User: A tyrosine sits beside an arginine on a helix of my target, a DsrE family protein, and a 77-residue minibinder is modelled against that site.

Target sequence: MRFFLATILTVSLPAFALAGPADFKTGPIIDGFGPVATVAEAQTLPETAHFKVAFDTAKGSDGDALNRTLESAARFINMHGAAGVKSGNIDVAVVIHGGAAFDLLSTEAHKARRDGADNPNIVLIDALTDAGVHIMLCGQTAAYRDITKAELLPHVEMALSAMTAHAQLQQSGYTLNPF

Starting binder: MTKKQEAYIKEMRRRMDNLVDEHEKAIYDPERREEIRKKFLALLEEILLKAEEEDSIDLYKAFLQVYKDYYDSFFIH

Modelled complex:
Amino acid sequence: MRFFLATILTVSLPAFALAGPADFKTGPIIDGFGPVATVAEAQTLPETAHFKVAFDTAKGSDGDALNRTLESAARFINMHGAAGVKSGNIDVAVVIHGGAAFDLLSTEAHKARRDGADNPNIVLIDALTDAGVHIMLCGQTAAYRDITKAELLPHVEMALSAMTAHAQLQQSGYTLNPF
Amino acid sequence: MTKKQEAYIKEMRRRMDNLVDEHEKAIYDPERREEIRKKFLALLEEILLKAEEEDSIDLYKAFLQVYKDYYDSFFIH
């Protein structure tokens, strides 16, 4: 268009050329997060497949990195969406406790508690909750760390405890996934 | 704190983070989780003993903060 800044577009090609034997892509359900590969030789999932999976972590983000368990939840959703499972058949919950609690804080609360640092997980958490993921904070952790519900990101749930959350999830047919 | 003490606490926090990770990976193994909790308490005691050895108020404060920052990961659910 008018200027040869379009020649800079050729520099972006190396990212594709540097990809390994399988390309990892975000989506199709959660854009921008949860990169997954297509596995053509994988066992075909039935059309009626329904997954109810709970993830659990006490390990918070390292610096400005995303929480690894929240990334796993996004990858699980995208992986099964890409494999043809209907999004309404992918039910995911994430139970957060310990030091991971700070990953669930609003911008203001996170800065107040973490030396002015931004919370790197805000956009990912918004995408997960928009996709129907139940993100639950252990209320015992919250009491211990003096975290109020007002300090949490929108749609993050406060459970009585991580034990309570897991018991209720398991009674509802969720299985605990250790990844 | 001195630079040496800061490096010590940073390394001890790294070891604590590894214990949290090991504890999480052992979610189906209550005997291993109990051993990890014992390692956590031993590591806390190690920091306290170093604070006493060096007669350092700063290391005592760091001990209290490490205890506060990690205790619930192992004992509060």

How do they meet?

Model: The binder's third helix lies against that pair, target Y144 and R145. Its first helix meets the target loop from T57 to D62, the loop after that helix reaches target L176, and its tail touches target A162 and M163. Every structure and outcome here is computed, and none comes from an experiment. Each candidate carries binder mutations and is compared with the incumbent, the best design so far.

User: Binder D72 packs against target Y144 and forms a salt bridge with R145, S73 grazes the surface, and H77 shares backbone hydrogen bonds with target A162 and M163. What happens to binding with D72I+S73D+H77Y?

Model: Predicted binding deteriorates, and no reliable bound arrangement emerges. Isoleucine cannot pair with the charge of target R145, which may contribute, but the three mutations are not separated.

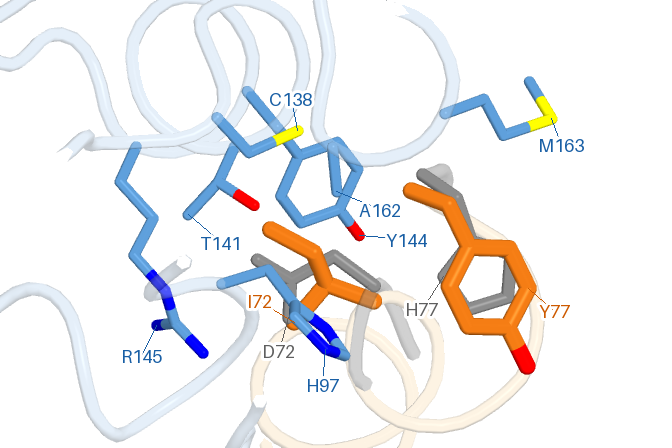
H77Y and D72I near target H97, Y144 and R145, with old side chains gray, new ones orange and target residues blue. Only one of the repeated predictions is pictured each time, with dashes for its possible hydrogen bonds; only those that persist from model to model count as bonds in the text.

User: Binder R14 has no steady contact, Y28 lies against target L176 and P178 and hydrogen bonds to the L176 backbone, and H77 binds through its backbone. Is R14K+Y28L+H77Q worth synthesizing for tighter binding?

Model: Probably not; predicted binding looks unchanged. Binder L28 only brushes target L176, while Q77 keeps the backbone bonds and leans on target M163. The changes may be minor, or may offset each other.

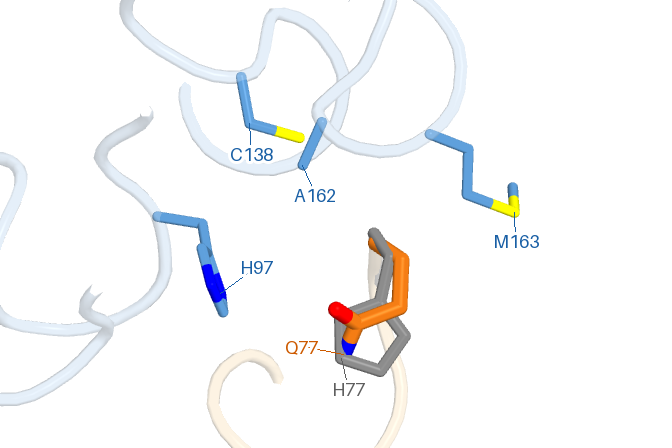
H77Q with target H97, C138, A162 and M163.

User: Y28G+D72Q+H77S replaces the binder residues facing target L176, R145 and A162, respectively. Does it weaken binding?

Model: Yes, it is predicted to, and the binder's placement becomes uncertain. Glycine offers no side chain for packing and glutamine has no charge for a salt bridge, so either loss could matter.

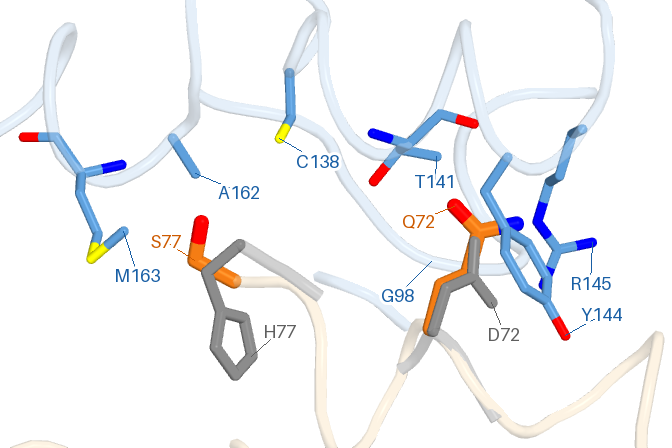
H77S and D72Q, overlaid on the incumbent's pose, near target Y144, R145, A162 and M163.

User: Binder R14 and L48 make no lasting contact, and Y67 just grazes target Y144. Does R14K+L48A+Y67Q enhance binding?

Model: No, computed binding is essentially unaltered. Binder K14 and A48 still lack steady partners, and Q67 skims target Y144 as before. These positions seem peripheral to the interface.

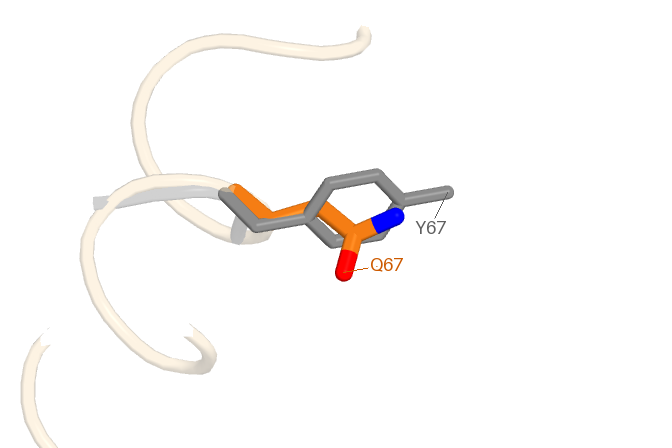
Y67Q, with no target residue near enough to be drawn.

User: Binder I27 rests on target D56 and L176, D72 pairs with target R145, and I76 rests on target Q140 and Y144. Estimate whether I27L+D72V+I76E improves, impairs or maintains binding.

Model: It likely impairs binding, according to the prediction, which yields no dependable complex. Losing the salt bridge and putting a charge in place of a hydrophobic contact are both plausible causes.

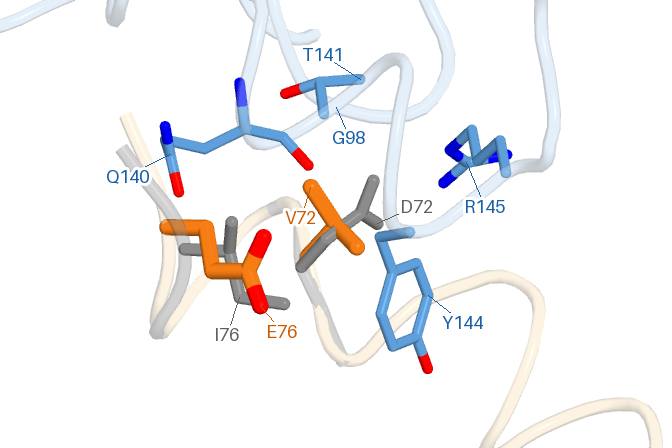
D72V and I76E, overlaid on the incumbent's pose, near target Q140, Y144 and R145.

User: On the binder's first helix, D17 sits near the like charge of target D62, V20 touches target A58 and K59, and E24 hydrogen bonds to target T57. What does D17P+V20E+E24H do to the strength of the complex?

Model: It weakens the modelled complex, leaving the new contacts uncertain. Proline may disrupt the helix, and the other two mutations may spoil its fit against the target loop.

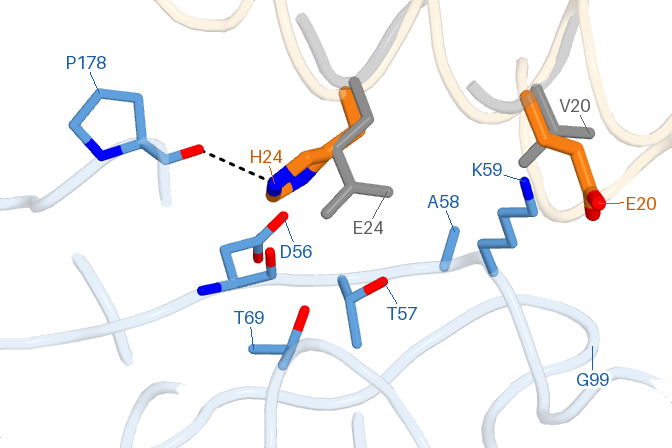
E24H and V20E with target D56, T57, A58 and K59.

User: Binder E24, D72 and H77 engage target T57, R145 and A162, respectively. What happens to binding with E24Q+D72M+H77S?

Model: Binding is expected to deteriorate, and the binder finds no convincing position. Two acids become neutral together. Methionine could supply packing but no salt bridge, so the charge at binder position 72 is again a suspect.

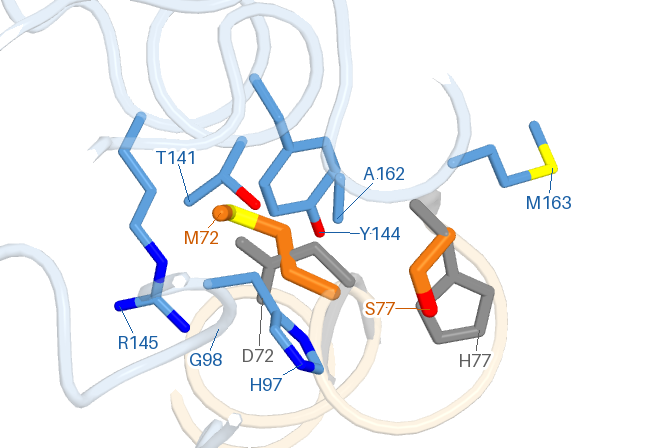
H77S and D72M, overlaid on the incumbent's pose, near target H97, Y144, R145 and M163.

User: Binder I27 sits against target D56 and L176. Is I27R worth making if I want tighter binding?

Model: Probably not, as computed binding stays level. Binder R27 still packs against target L176 and hydrogen bonds to the D56 backbone. Elsewhere, binder S73 gains a bond to the target G99 backbone, while H77 loses its bond with target M163. Arginine's long hydrocarbon stem may stand in for isoleucine.

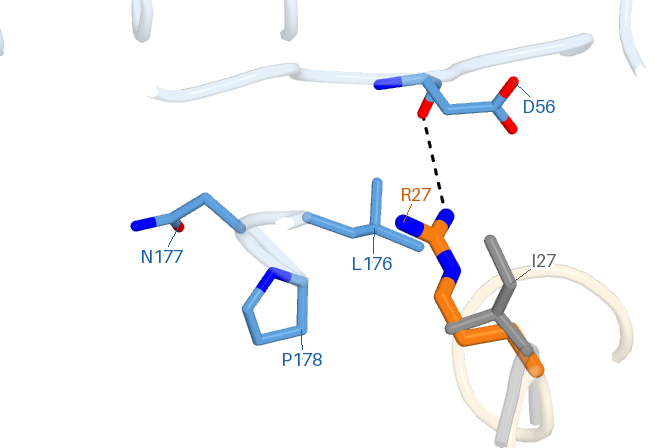
I27R with target D56, L176, N177 and P178.

User: Binder A7 and R32 have no steady partners, while Y28 touches target L176 and P178. Does A7K+Y28F+R32K weaken binding?

Model: No, predicted binding looks unaffected. Binder F28 stays against target L176, without the hydrogen bond or the P178 contact. That suggests the tyrosine hydroxyl is dispensable.

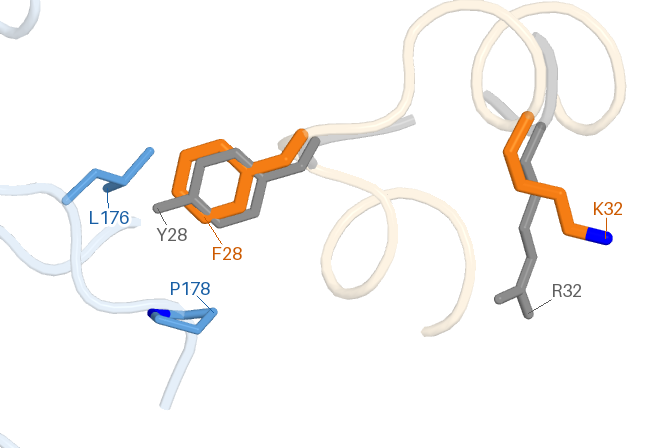
Y28F and R32K, with target L176 and P178.

User: Binder Y71 lies against target Y144. Does Y71F enhance binding?

Model: No, modelled binding is about the same. Phenylalanine keeps the contact with target Y144, so the ring appears sufficient without its hydroxyl.

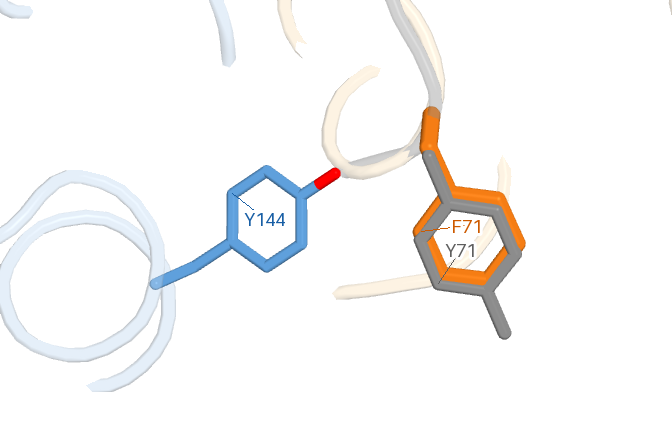
Y71F beside target Y144.

User: Binder Y28 contacts target L176 and P178, D72 contacts target Y144 and R145, and I76 contacts target Q140 and Y144. Would Y28L+D72Q+I76Q improve, impair or maintain binding?

Model: It is predicted to impair binding, with no trustworthy docked structure. Y28L was tolerated in an earlier combination, so suspicion falls on the two glutamines, which remove a charge and a hydrophobic side chain beside target Y144.

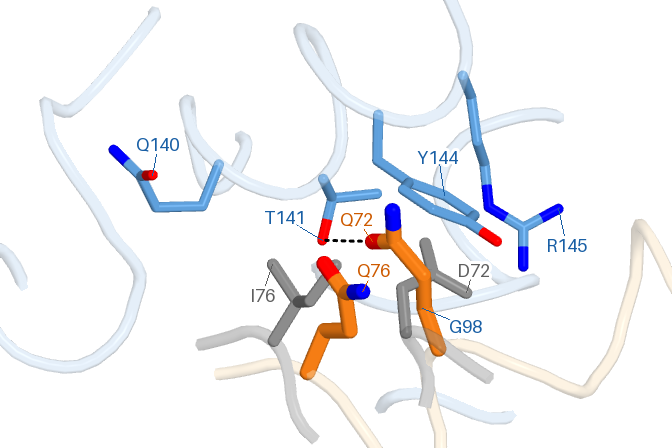
D72Q and I76Q with target Q140, T141, Y144 and R145.

User: Binder E24 touches target T57 and hydrogen bonds to it. What does E24D do to the strength of the complex?

Model: It strengthens the predicted complex, and this candidate replaces the starting design as the incumbent. Binder D24 keeps its hold on target T57 and adds hydrogen bonds to the backbone of A58 and K59. Binder S73 also gains a bond to the target G99 backbone. Aspartate is one methylene shorter, which probably places its carboxylate where the loop's backbone amides can reach it. That seems to outweigh coming close to the negative charge of target D56.

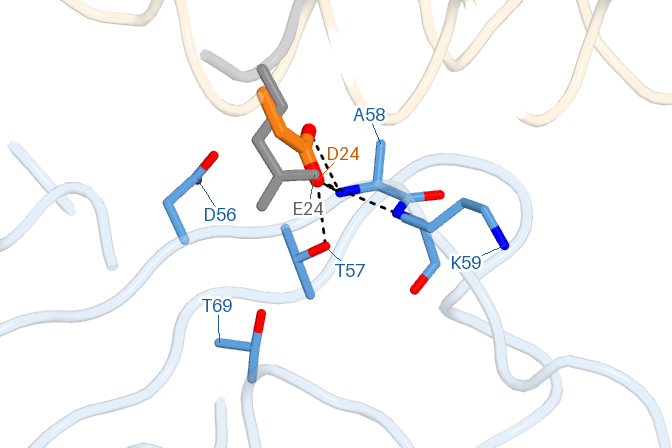
E24D with target D56, T57, A58 and K59.

User: Binder D21 rests against target K59, E54 has no steady contact, and H77 has its backbone bonds to target A162 and M163. What happens to binding with D21Y+E54L+H77Y?

Model: Predicted binding improves, so all three mutations pass into the new incumbent. Binder Y77 packs against target H97 and keeps the A162 backbone bond, though not the one to M163. Binder D72 gains contact with target G98, Y21 only brushes target K59 and R68, and L54 has no steady partner. The larger ring against target H97 is a plausible source of the gain, though it is not isolated. H77Y also appeared in the first candidate, where its companions may have masked any benefit.

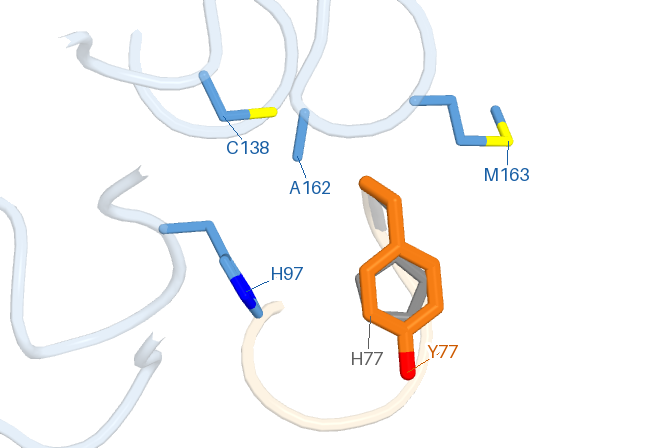
H77Y with target H97, C138, A162 and M163.

User: Binder M1 makes no lasting contact, Y21 grazes target K59 and R68, and Y77 leans on target H97. Does M1L+Y21D+Y77H weaken binding?

Model: Yes, in the prediction it does, and the incumbent stays. Binder H77 regains the backbone bond to target M163 but gives up the H97 packing. Binder D21 returns to target K59, D17 loses its contact with that lysine, and L1 has no steady partner. This fits a useful role for tyrosine at 77, although two other positions change too.

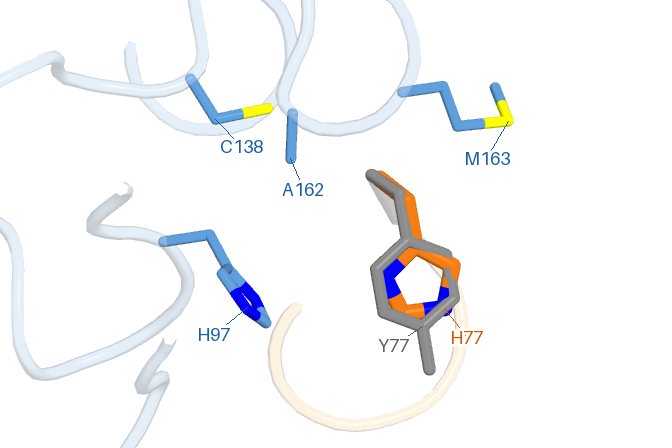
Y77H with target H97, C138, A162 and M163.

User: In the incumbent, D17 touches target K59 close to the acidic D62, Y21 skims target K59 and R68, and Y28 holds target L176 and P178. Does D17Y+Y21D+Y28L enhance binding?

Model: Yes, it enhances computed binding and becomes the incumbent. Binder Y17 lies along target K59 and hydrogen bonds to the G60 backbone. Binder D21 packs against the same lysine and forms a salt bridge with it, while L28 rests on target L176. Removing an acid near target D62 while surrounding K59 may explain the gain, but no single mutation can take the credit. Since Y21D appears here as well, Y77H looks the likelier cause of the previous candidate's loss.

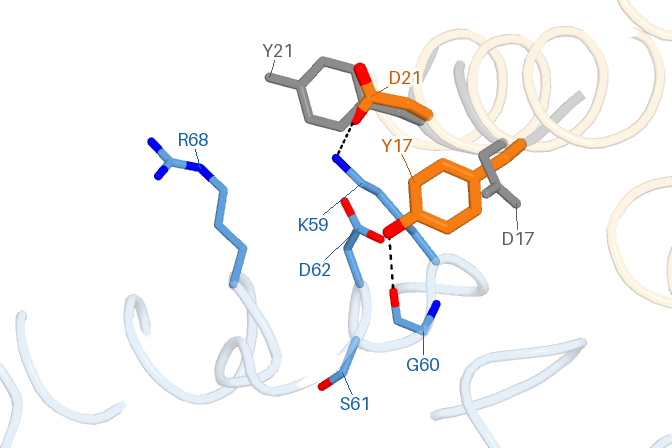
D17Y and Y21D with target K59, G60, D62 and R68.

User: Binder D69 hydrogen bonds through its own backbone to target R145. Estimate whether D69A improves, impairs or maintains binding.

Model: It is predicted to impair binding severely, leaving no reliable bound structure, so the incumbent keeps D69. The contact does not explain this, because alanine has the same backbone. The acid might attract target R145 or stabilize the binder's third helix, but both ideas are conjecture.

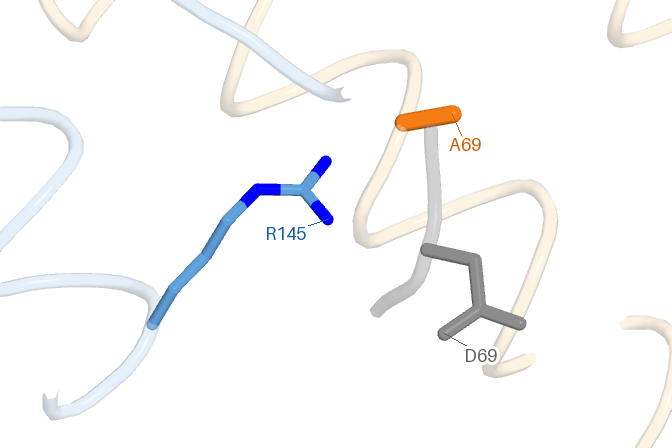
D69A, overlaid on the incumbent's pose, beside target R145.

User: Which design comes out best overall?

Model: The one carrying D17Y+E24D+Y28L+E54L+H77Y, with position 21 back at its original aspartate. It is predicted to bind far better than the start, and its interface is modelled with confidence.

Final binder: MTKKQEAYIKEMRRRMYNLVDEHDKAILDPERREEIRKKFLALLEEILLKAEELDSIDLYKAFLQVYKDYYDSFFIY

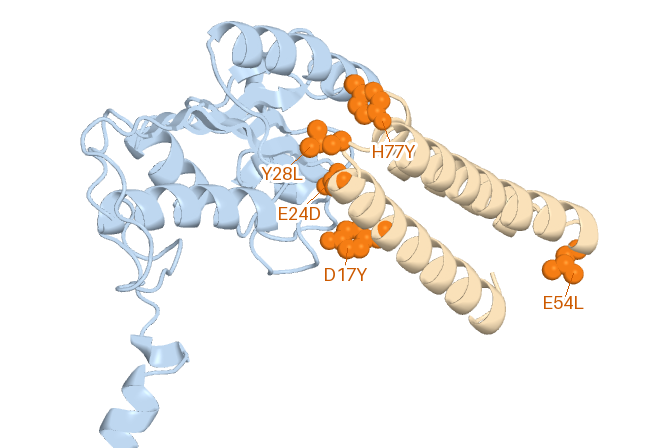
The whole final complex, with the target pale blue, the binder pale orange and side chains that differ from the start as orange spheres.

User: What does this target want from a binder?

Model: Around target Y144 and R145, the predictions favor aspartates at binder positions 69 and 72, flanked by an aromatic ring at 71 and a hydrophobic side chain at 76. The case for D69 rests on a single mutation, while the cases for D72 and I76 rest on combinations.

Along the target loop from T57 to D62, they favor a short acid at binder position 24 to reach the backbone. The best design also surrounds target K59 with tyrosine at 17, valine at 20 and aspartate at 21. At the binder's tail, tyrosine at 77 appears to suit target H97. Target L176 is more permissive, accepting isoleucine or arginine at binder position 27 and tyrosine, phenylalanine or leucine at 28.

The predictions argue against alanine at binder position 69 above all, and against replacing D72, since every candidate that does so fares worse. With less certainty, they also discourage polar replacements for I76 and proline in the first helix.